Q: A methionine on one of the target's helices sits among tyrosine, phenylalanine and leucine side chains of a helical minibinder. The target is an ASCH domain-containing protein from Mycobacteriales.

Its sequence is: MATVTLERAAVMSIHPQYASAIMQGKKTIEFRKRRLASDISTVWVYATAPIKRIVGSFTIKSTVELTPEAMWKEYGTSGCIDEDAFFAYYQSGQTAIGLLVEEFAPLDRPVLLGEILPSGVPPQSFAYVDNYQWPAAVV

The starting binder is: QDPIEKAFTEAFYAYLRVLRDPDSSPEARERAARRFDRVAERYEYWYALKNGMSESEYEYYYYFGGDDDDAAADADDDDDDDQ

The predicted pose of the binder on its target:
Amino acid sequence: MATVTLERAAVMSIHPQYASAIMQGKKTIEFRKRRLASDISTVWVYATAPIKRIVGSFTIKSTVELTPEAMWKEYGTSGCIDEDAFFAYYQSGQTAIGLLVEEFAPLDRPVLLGEILPSGVPPQSFAYVDNYQWPAAVV
Amino acid sequence: QDPIEKAFTEAFYAYLRVLRDPDSSPEARERAARRFDRVAERYEYWYALKNGMSESEYEYYYYFGGDDDDAAADADDDDDDDQ
């Protein structure tokens, strides 16, 4: 088995407006309903329609788990999302997951999803990539 | 193709090009980001109006529900959404 020398990553579908906020350093937390697998430290950003390309990656600094109310109080301004939209996402009694975003690294060229996910089909939320060769020189 | 969609795409790629260029000044990066932000705001208004959405409904759609029309792949540790 000649191939598993590379770190596993997640690919996430993120709207271009929020991808831009990550790129600017304004959006420093990504809100979800579930944790990613504990071995994931890198997220590749698939910018959704009309862009439909992987544009770069960010590193997960840490993951926080709080009630939606506590999450909003501490991190709401870092998420670049309207309060009403944030609370509409979470159901009563649900735990909020926050992925703290550290560094965005753009790709030299945006790539089609099929170059990273064999199916070429965008994930509903995210998918794992086990055999992706990470570009060492992404500035 | 609506002109605002074209403007959105062009502004996004212009910003991405500036970010990818190691010789871009911080000023050039900030200008491109602001240009995209202005176009994205106009796109949001147009999209919300076209689809009968409030601005709050638009933000929910684009933050959590903005899946691509092609988004049908299985994900192992997916969100709890049943789709």

What kind of evidence do we have?

A: Every structure and binding effect here is computed, and nothing is measured. Each mutant is compared with the reference, the best design up to that point.

Q: Take F8M/F12T, in the binder's first helix. Phe8 rests on the target's Pro16 and Pro50, and Phe12 on its Pro16, Met23, Ile51 and Val55.

A: Predicted affinity falls, and the binder shifts. Met8 touches the target's Pro50 and Ile51, while Thr12 keeps only Ile51. Threonine is probably too small and polar to cover this hydrophobic patch, though either substitution could contribute.

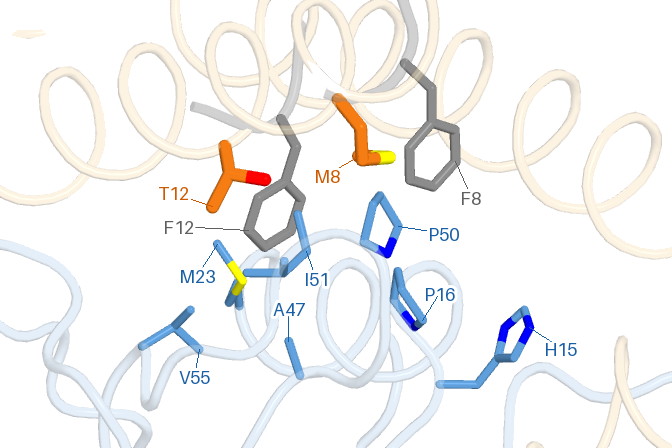
F8M/F12T near the target's Pro16, Met23, Pro50, Ile51 and Val55, with old side chains gray, new ones orange and target residues blue. In every panel, a dashed line is a polar contact in that particular model; only those that persist from model to model count as bonds in the text.

Q: What about F12S/G66H? Phe12 covers that same patch, and the binder's Gly66, in a loop, grazes the target's Thr48.

A: The pair is predicted to weaken binding greatly. No reliable pose emerges, so new contacts cannot be described. Losing the ring at position 12 is a plausible cause, but replacing a flexible loop glycine could also matter.

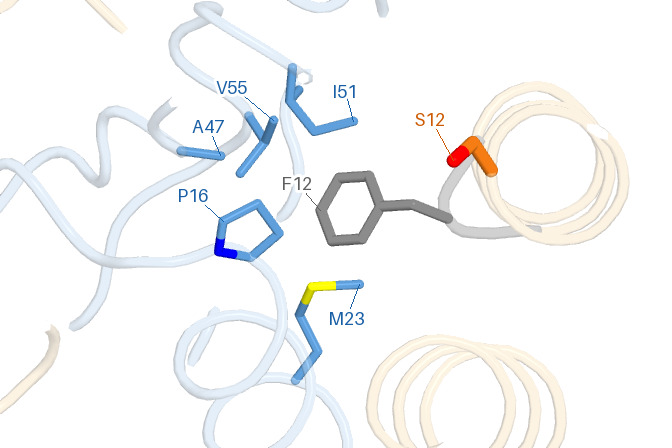
F12S laid onto the earlier design's pose, beside the target's Pro16, Met23, Ile51 and Val55.

Q: In Y13L/D67L, the binder's Tyr13 starts against the target's Ile51 and Pro110, and Asp67, in the fourth helix, against its Gln124.

A: This is computed to be favorable and becomes the reference. Leu13 only brushes the target's Arg53, while Leu67 lies against its Gln124 and Ser125. The binder's Glu59 also gains a hydrogen bond to target Tyr18. Leucine may suit position 67 because it packs without burying a charge, though the substitutions cannot be separated.

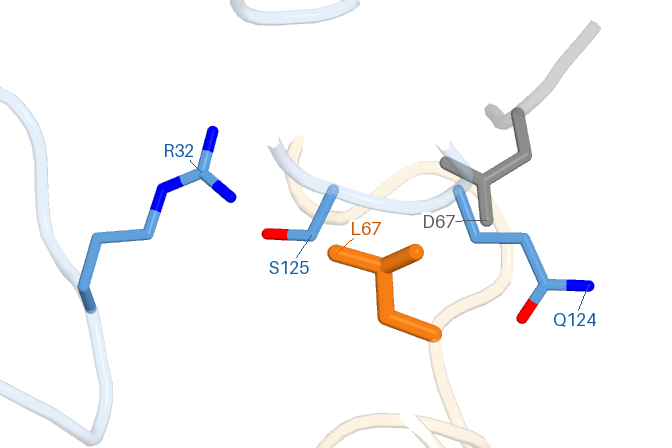
D67L near the target's Arg32, Gln124 and Ser125, with the old binder laid onto the new pose.

Q: And E5D/Y58T? The binder's Glu5 lightly touches the target's Pro50, and Tyr58, in the third helix, skims its His15 and Gln17.

A: It is predicted to destabilize the complex. Asp5 rests on Pro50, but Thr58 makes no lasting contact, and the binder's Phe12, Phe36 and Leu67 each lose some packing. Both new residues are relatively poor helix formers, which may contribute.

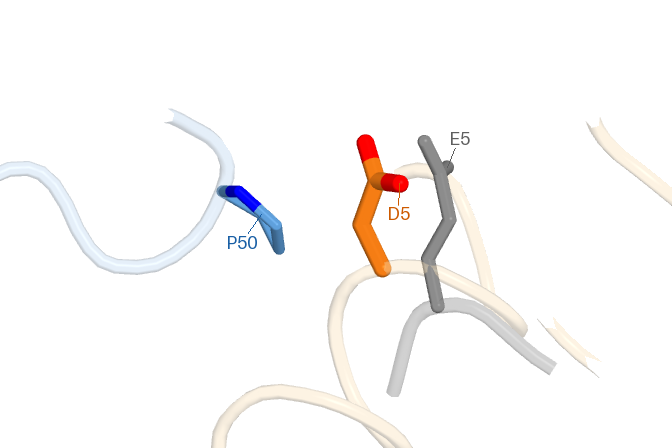
E5D beside the target's Pro50.

Q: Consider Y62L/D82H. The binder's Tyr62 leans on the target's His15, and the binder's Asp82, in its tail, has no stable partner.

A: Predicted affinity is essentially unchanged, so the reference stays. Leu62 still meets His15, and His82 remains free. Position 62 apparently can do without an aromatic ring.

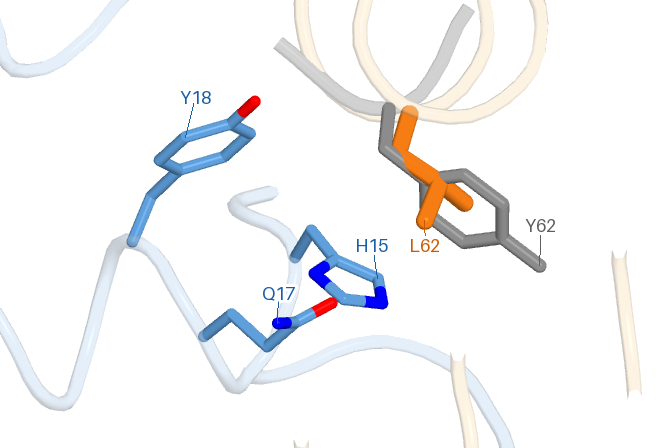
Y62L near the target's His15, Gln17 and Tyr18.

Q: How does L13K/R20S fare? The binder's Leu13 grazes the target's Arg53, and Arg20 lies along its Pro106, Leu107 and Asp108.

A: It is computed to be strongly unfavorable, with no dependable pose. Lysine might be repelled by Arg53, and serine might loosen the first helix, but there are no contacts to settle the question.

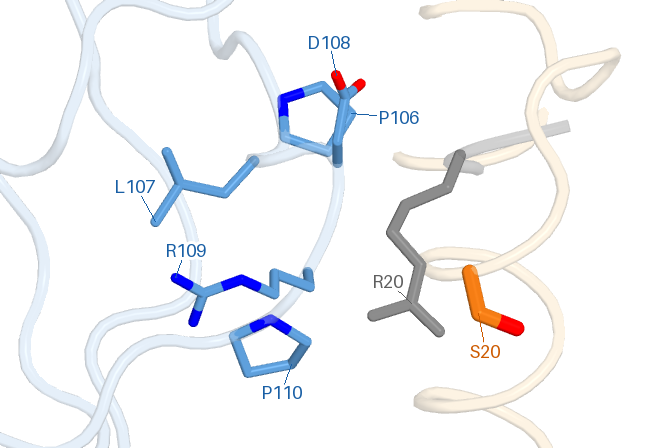
R20S laid onto the earlier design's pose, beside target residues Pro106 to Pro110.

Q: Now F12I/Y58S. In this reference the binder's Phe12 spans the target's Pro16, Ala19, Met23, Ala47, Ile51 and Val55, while Tyr58 skims its His15 and Gln17.

A: Predicted affinity falls sharply. Ile12 retains only Met23 and Val55, and Ser58 has no steady partner. The binder's Thr9 and Leu16 also lose their hold on the patch. Greasiness alone seems insufficient at position 12, where a broad ring reaches further, although shrinking Tyr58 may share the cost.

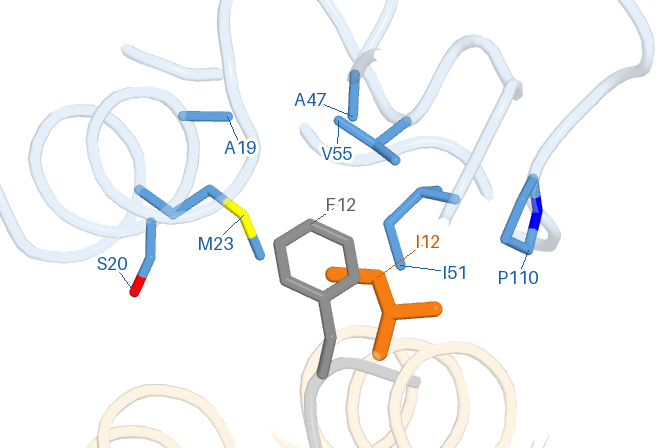
F12I among the target's Ala19, Met23, Ala47, Ile51 and Val55.

Q: What happens with E5Q/D70K? The binder's Glu5 is at the edge of the target's Pro50, and Asp70 just reaches its Lys33 and Arg34.

A: The pair is computed to be about neutral and is not kept. Gln5 still grazes Pro50, and Lys70 brushes the target's Gln124. The binder's Asp68 gains a salt bridge to target Lys33. Neither replaced acid appears essential, as befits such marginal contacts.

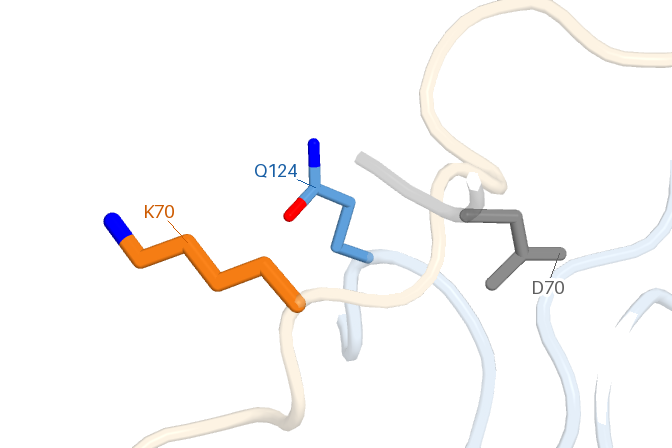
D70K near the target's Gln124, with the old binder laid onto the new pose.

Q: Y62F/D70M changes the binder's Tyr62, against the target's His15, and Asp70, at the fringe of its Lys33 and Arg34.

A: This is predicted to strengthen binding, and both substitutions enter the reference. Phe62 keeps His15, Met70 settles on the target's Gln124, and the binder's Tyr63 adds contact with target Glu30. Methionine may offer useful nonpolar packing at the rim, though removing the tyrosine hydroxyl could also help.

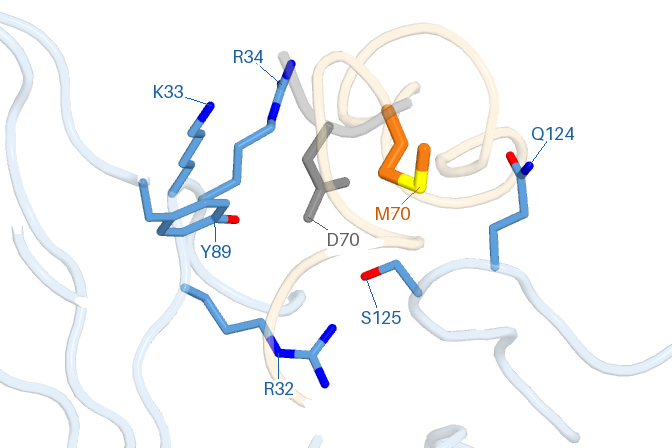
D70M near the target's Arg32, Lys33, Arg34, Gln124 and Ser125.

Q: Try R20A/E59R. The binder's Arg20 lines the target's Pro106 to Asp108 and hydrogen bonds to the Asp108 backbone. The binder's Glu59 bonds to the backbone of the target's Asp82, despite their like charges.

A: Binding is predicted to weaken. Ala20 touches only Pro106, and Arg59 merely grazes the target's Tyr18, without pairing with Asp82. Both backbone hydrogen bonds disappear, and this mutant alone cannot say which loss matters.

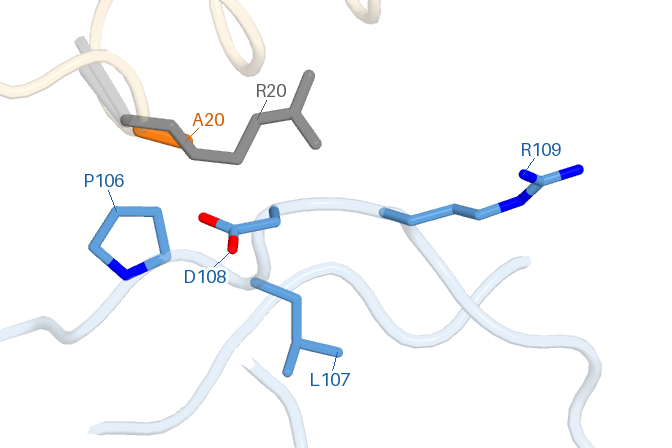
R20A beside target residues Pro106 to Arg109.

Q: And A33G/E59R? Ala33, in the binder's second helix, sits against the target's Gln24, and Glu59 holds the backbone of its Asp82.

A: The complex is predicted to be greatly destabilized. The pose moves and Gly33 hardly reaches Gln24. Arg59 does form a salt bridge with Asp82, but perhaps that cannot replace the backbone bond. Glycine may also weaken the helix.

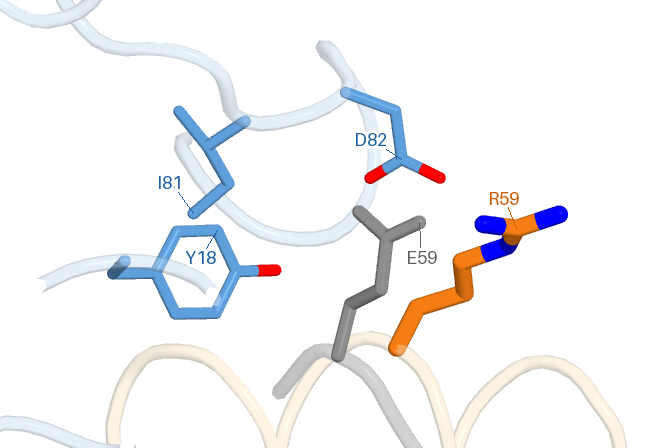
E59R near the target's Tyr18, Ile81 and Asp82.

Q: What of D2P/R20A? The binder's Asp2 has no regular target contact, and Arg20 again runs along the target's Pro106 to Asp108.

A: Predicted affinity rises, making this the reference. Pro2 stays clear of the target, and Ala20 keeps only Pro106. Elsewhere, the binder's Glu5 packs against target Pro50, and Phe64 against target Ile81. The new side chains' contacts don't explain the gain, though proline might steady the start of the first helix. Arg20 is evidently dispensable, which points toward E59R as the trouble in R20A/E59R.

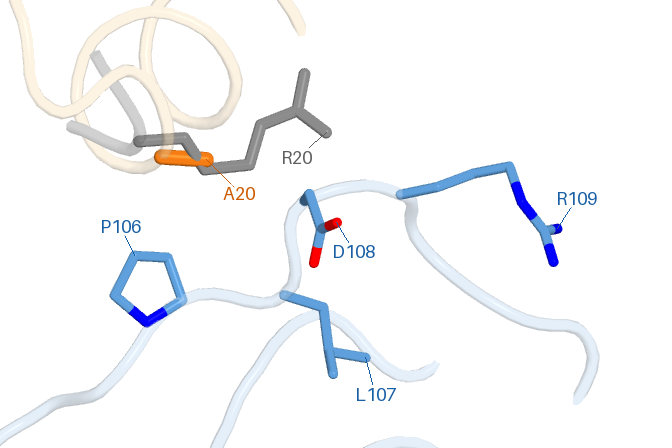
R20A next to the target's Pro106, Leu107, Asp108 and Arg109.

Q: Take D37N/E59R. The binder's Asp37, in the second helix, hydrogen bonds to the target's Gln24 and forms a salt bridge with its Lys26. Glu59 bonds to the target's Asp82 backbone.

A: That is computed to be highly unfavorable. Asn37 keeps the Gln24 bond but, being neutral, loses the salt bridge. Arg59 leaves Asp82 for a backbone hydrogen bond with target Tyr18. Giving up both polar anchors probably explains the drop.

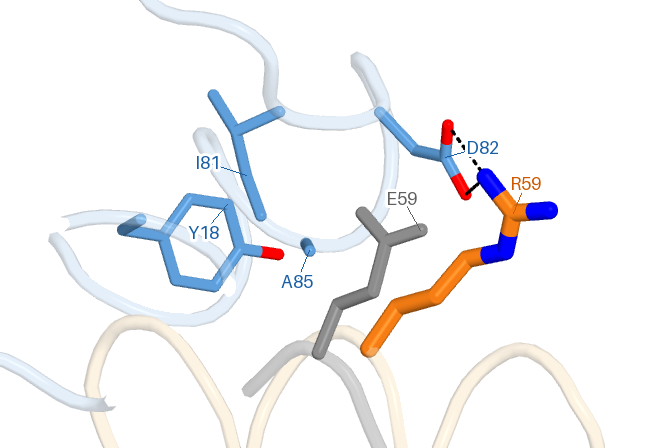
E59R among the target's Tyr18, Ile81, Asp82 and Ala85.

Q: In Y15F/E59R, the binder's Tyr15 begins on the target's Met23 and Gln24, and Glu59 on its Asp82.

A: Predicted affinity drops, and the binder repositions. Phe15 keeps both contacts and adds the target's Ser20. Arg59 pairs with Asp82, but the binder's Tyr58 loses a hydrogen bond to target His15. Again, matching the charges does not seem to make up for losing the glutamate's backbone bond.

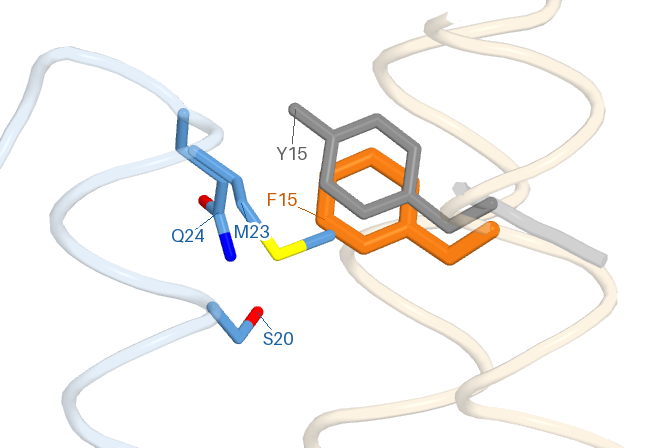
Y15F near the target's Ser20, Met23 and Gln24.

Q: What about Y15F/D37N, with the binder's Tyr15 on the target's Met23 and Gln24, and Asp37 linked to its Gln24 and Lys26?

A: This is predicted to weaken binding. Phe15 packs as the tyrosine does, and Asn37 still bonds to Gln24. The only contact lost is the Lys26 salt bridge, suggesting that the charge matters, although a role for the tyrosine hydroxyl is not excluded.

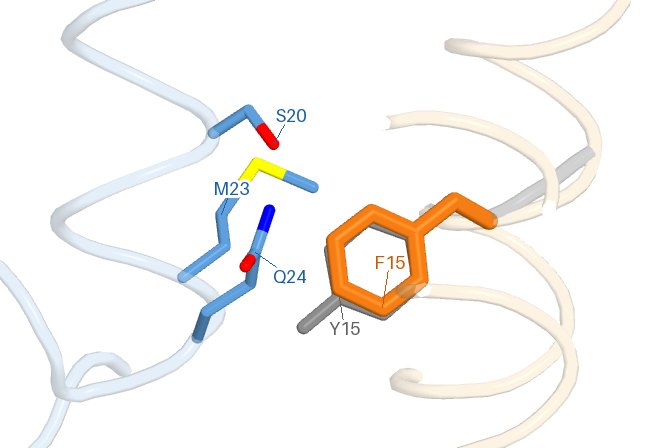
Y15F beside the target's Ser20, Met23 and Gln24.

Q: D37N/N51H combines that change to the binder's Asp37, partner of the target's Gln24 and Lys26, with one at the binder's Asn51, which has no steady target contact.

A: Predicted affinity falls steeply. In a shifted pose, Asn37 loses both partners and only brushes the target's Pro50, while His51 stays unengaged. The missing charge probably contributes, but any effect of His51 would seem to be indirect.

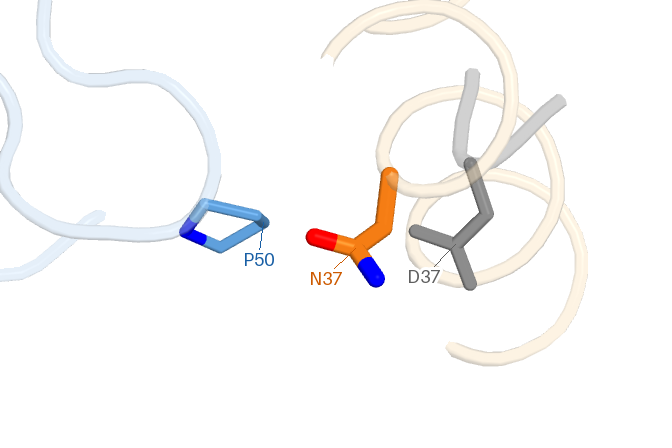
D37N near the target's Pro50, with the old binder laid onto the new pose.

Q: And D37H/M70H? The binder's Asp37 holds the target's Gln24 and Lys26, and Met70 rests on its Gln124.

A: The pair is predicted to destabilize the complex severely. Neither histidine finds a lasting partner, the pose shifts, and the binder's Phe12 slips off the target's Ala19 and Ala47. Histidine cannot supply the negative charge that Lys26 seems to favor, and the lost methionine packing may add to the cost.

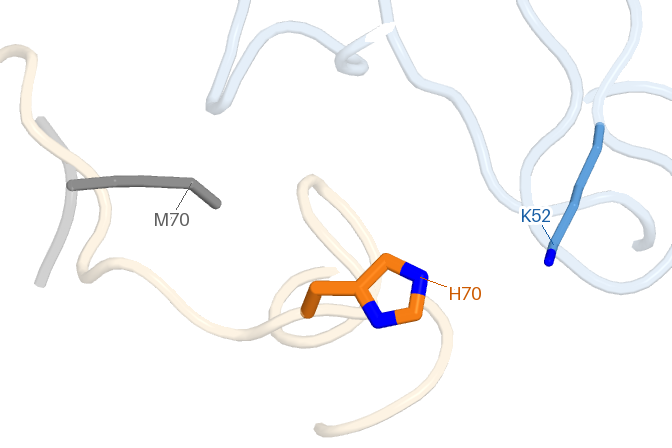
M70H near the target's Lys52, with the old binder laid onto the new pose.

Q: Consider E59L/D68Y. The binder's Glu59 bonds to the target's Asp82 backbone, and Asp68 forms a salt bridge with its Lys33.

A: It is computed to be unfavorable. Leu59 touches Asp82 without the hydrogen bond, and Tyr68 moves to the target's Gln124. The pose shifts, and the bridge between binder Asp37 and target Lys26 also breaks. Nonpolar packing seems a poor trade for these polar links.

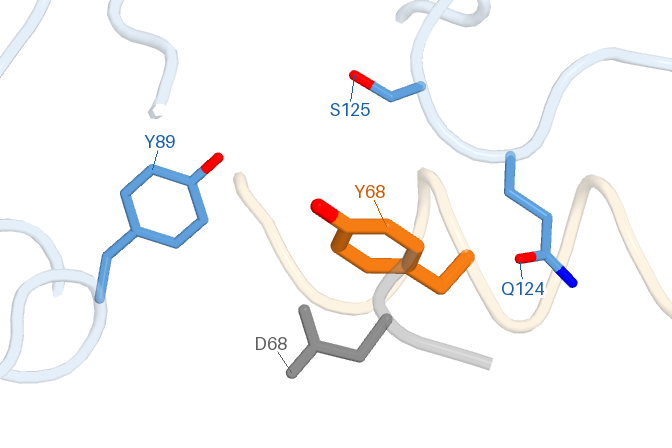
D68Y near the target's Tyr89, Gln124 and Ser125, with the old binder laid onto the new pose.

Q: Which design comes out best overall?

A: The one carrying D2P/Y13L/R20A/Y62F/D67L/D70M. Its predicted binding is far stronger than the starting binder's, and its interface is modelled with confidence.

Its sequence is: QPPIEKAFTEAFLAYLRVLADPDSSPEARERAARRFDRVAERYEYWYALKNGMSESEYEYYFYFGGLDDMAAADADDDDDDDQ

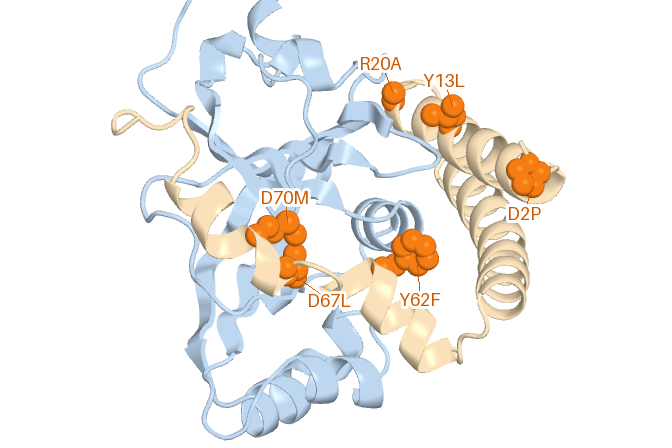
The whole final complex, with the target pale blue, the binder pale orange and side chains that differ from the start as orange spheres.

Q: What does this target want from a binder?

A: The predictions favor a broad aromatic ring at binder position 12, covering the target's Pro16, Met23, Ile51 and Val55, flanked by the binder's Phe8, Tyr15, Leu16 and Leu19. In the third helix, Tyr58 bonds to the target's His15 and Gln17, while Tyr63 and Phe64 pack around its Phe31 and Ile81. Those last two binder residues are never varied, so their role is inferred from the structure.

They also favor aspartate at binder position 37 for the target's Gln24 and Lys26, glutamate at 59 for its Asp82 backbone, and possibly aspartate at 68 for its Lys33. Nonpolar side chains suit binder positions 62, 67 and 70, and alanine suffices at 20.

Since substitutions come in pairs, individual credit remains uncertain. Still, the predictions argue against shrinking the binder's Phe12 or Tyr58, neutralizing its Asp37, or replacing its Glu59 simply because a like charge lies nearby.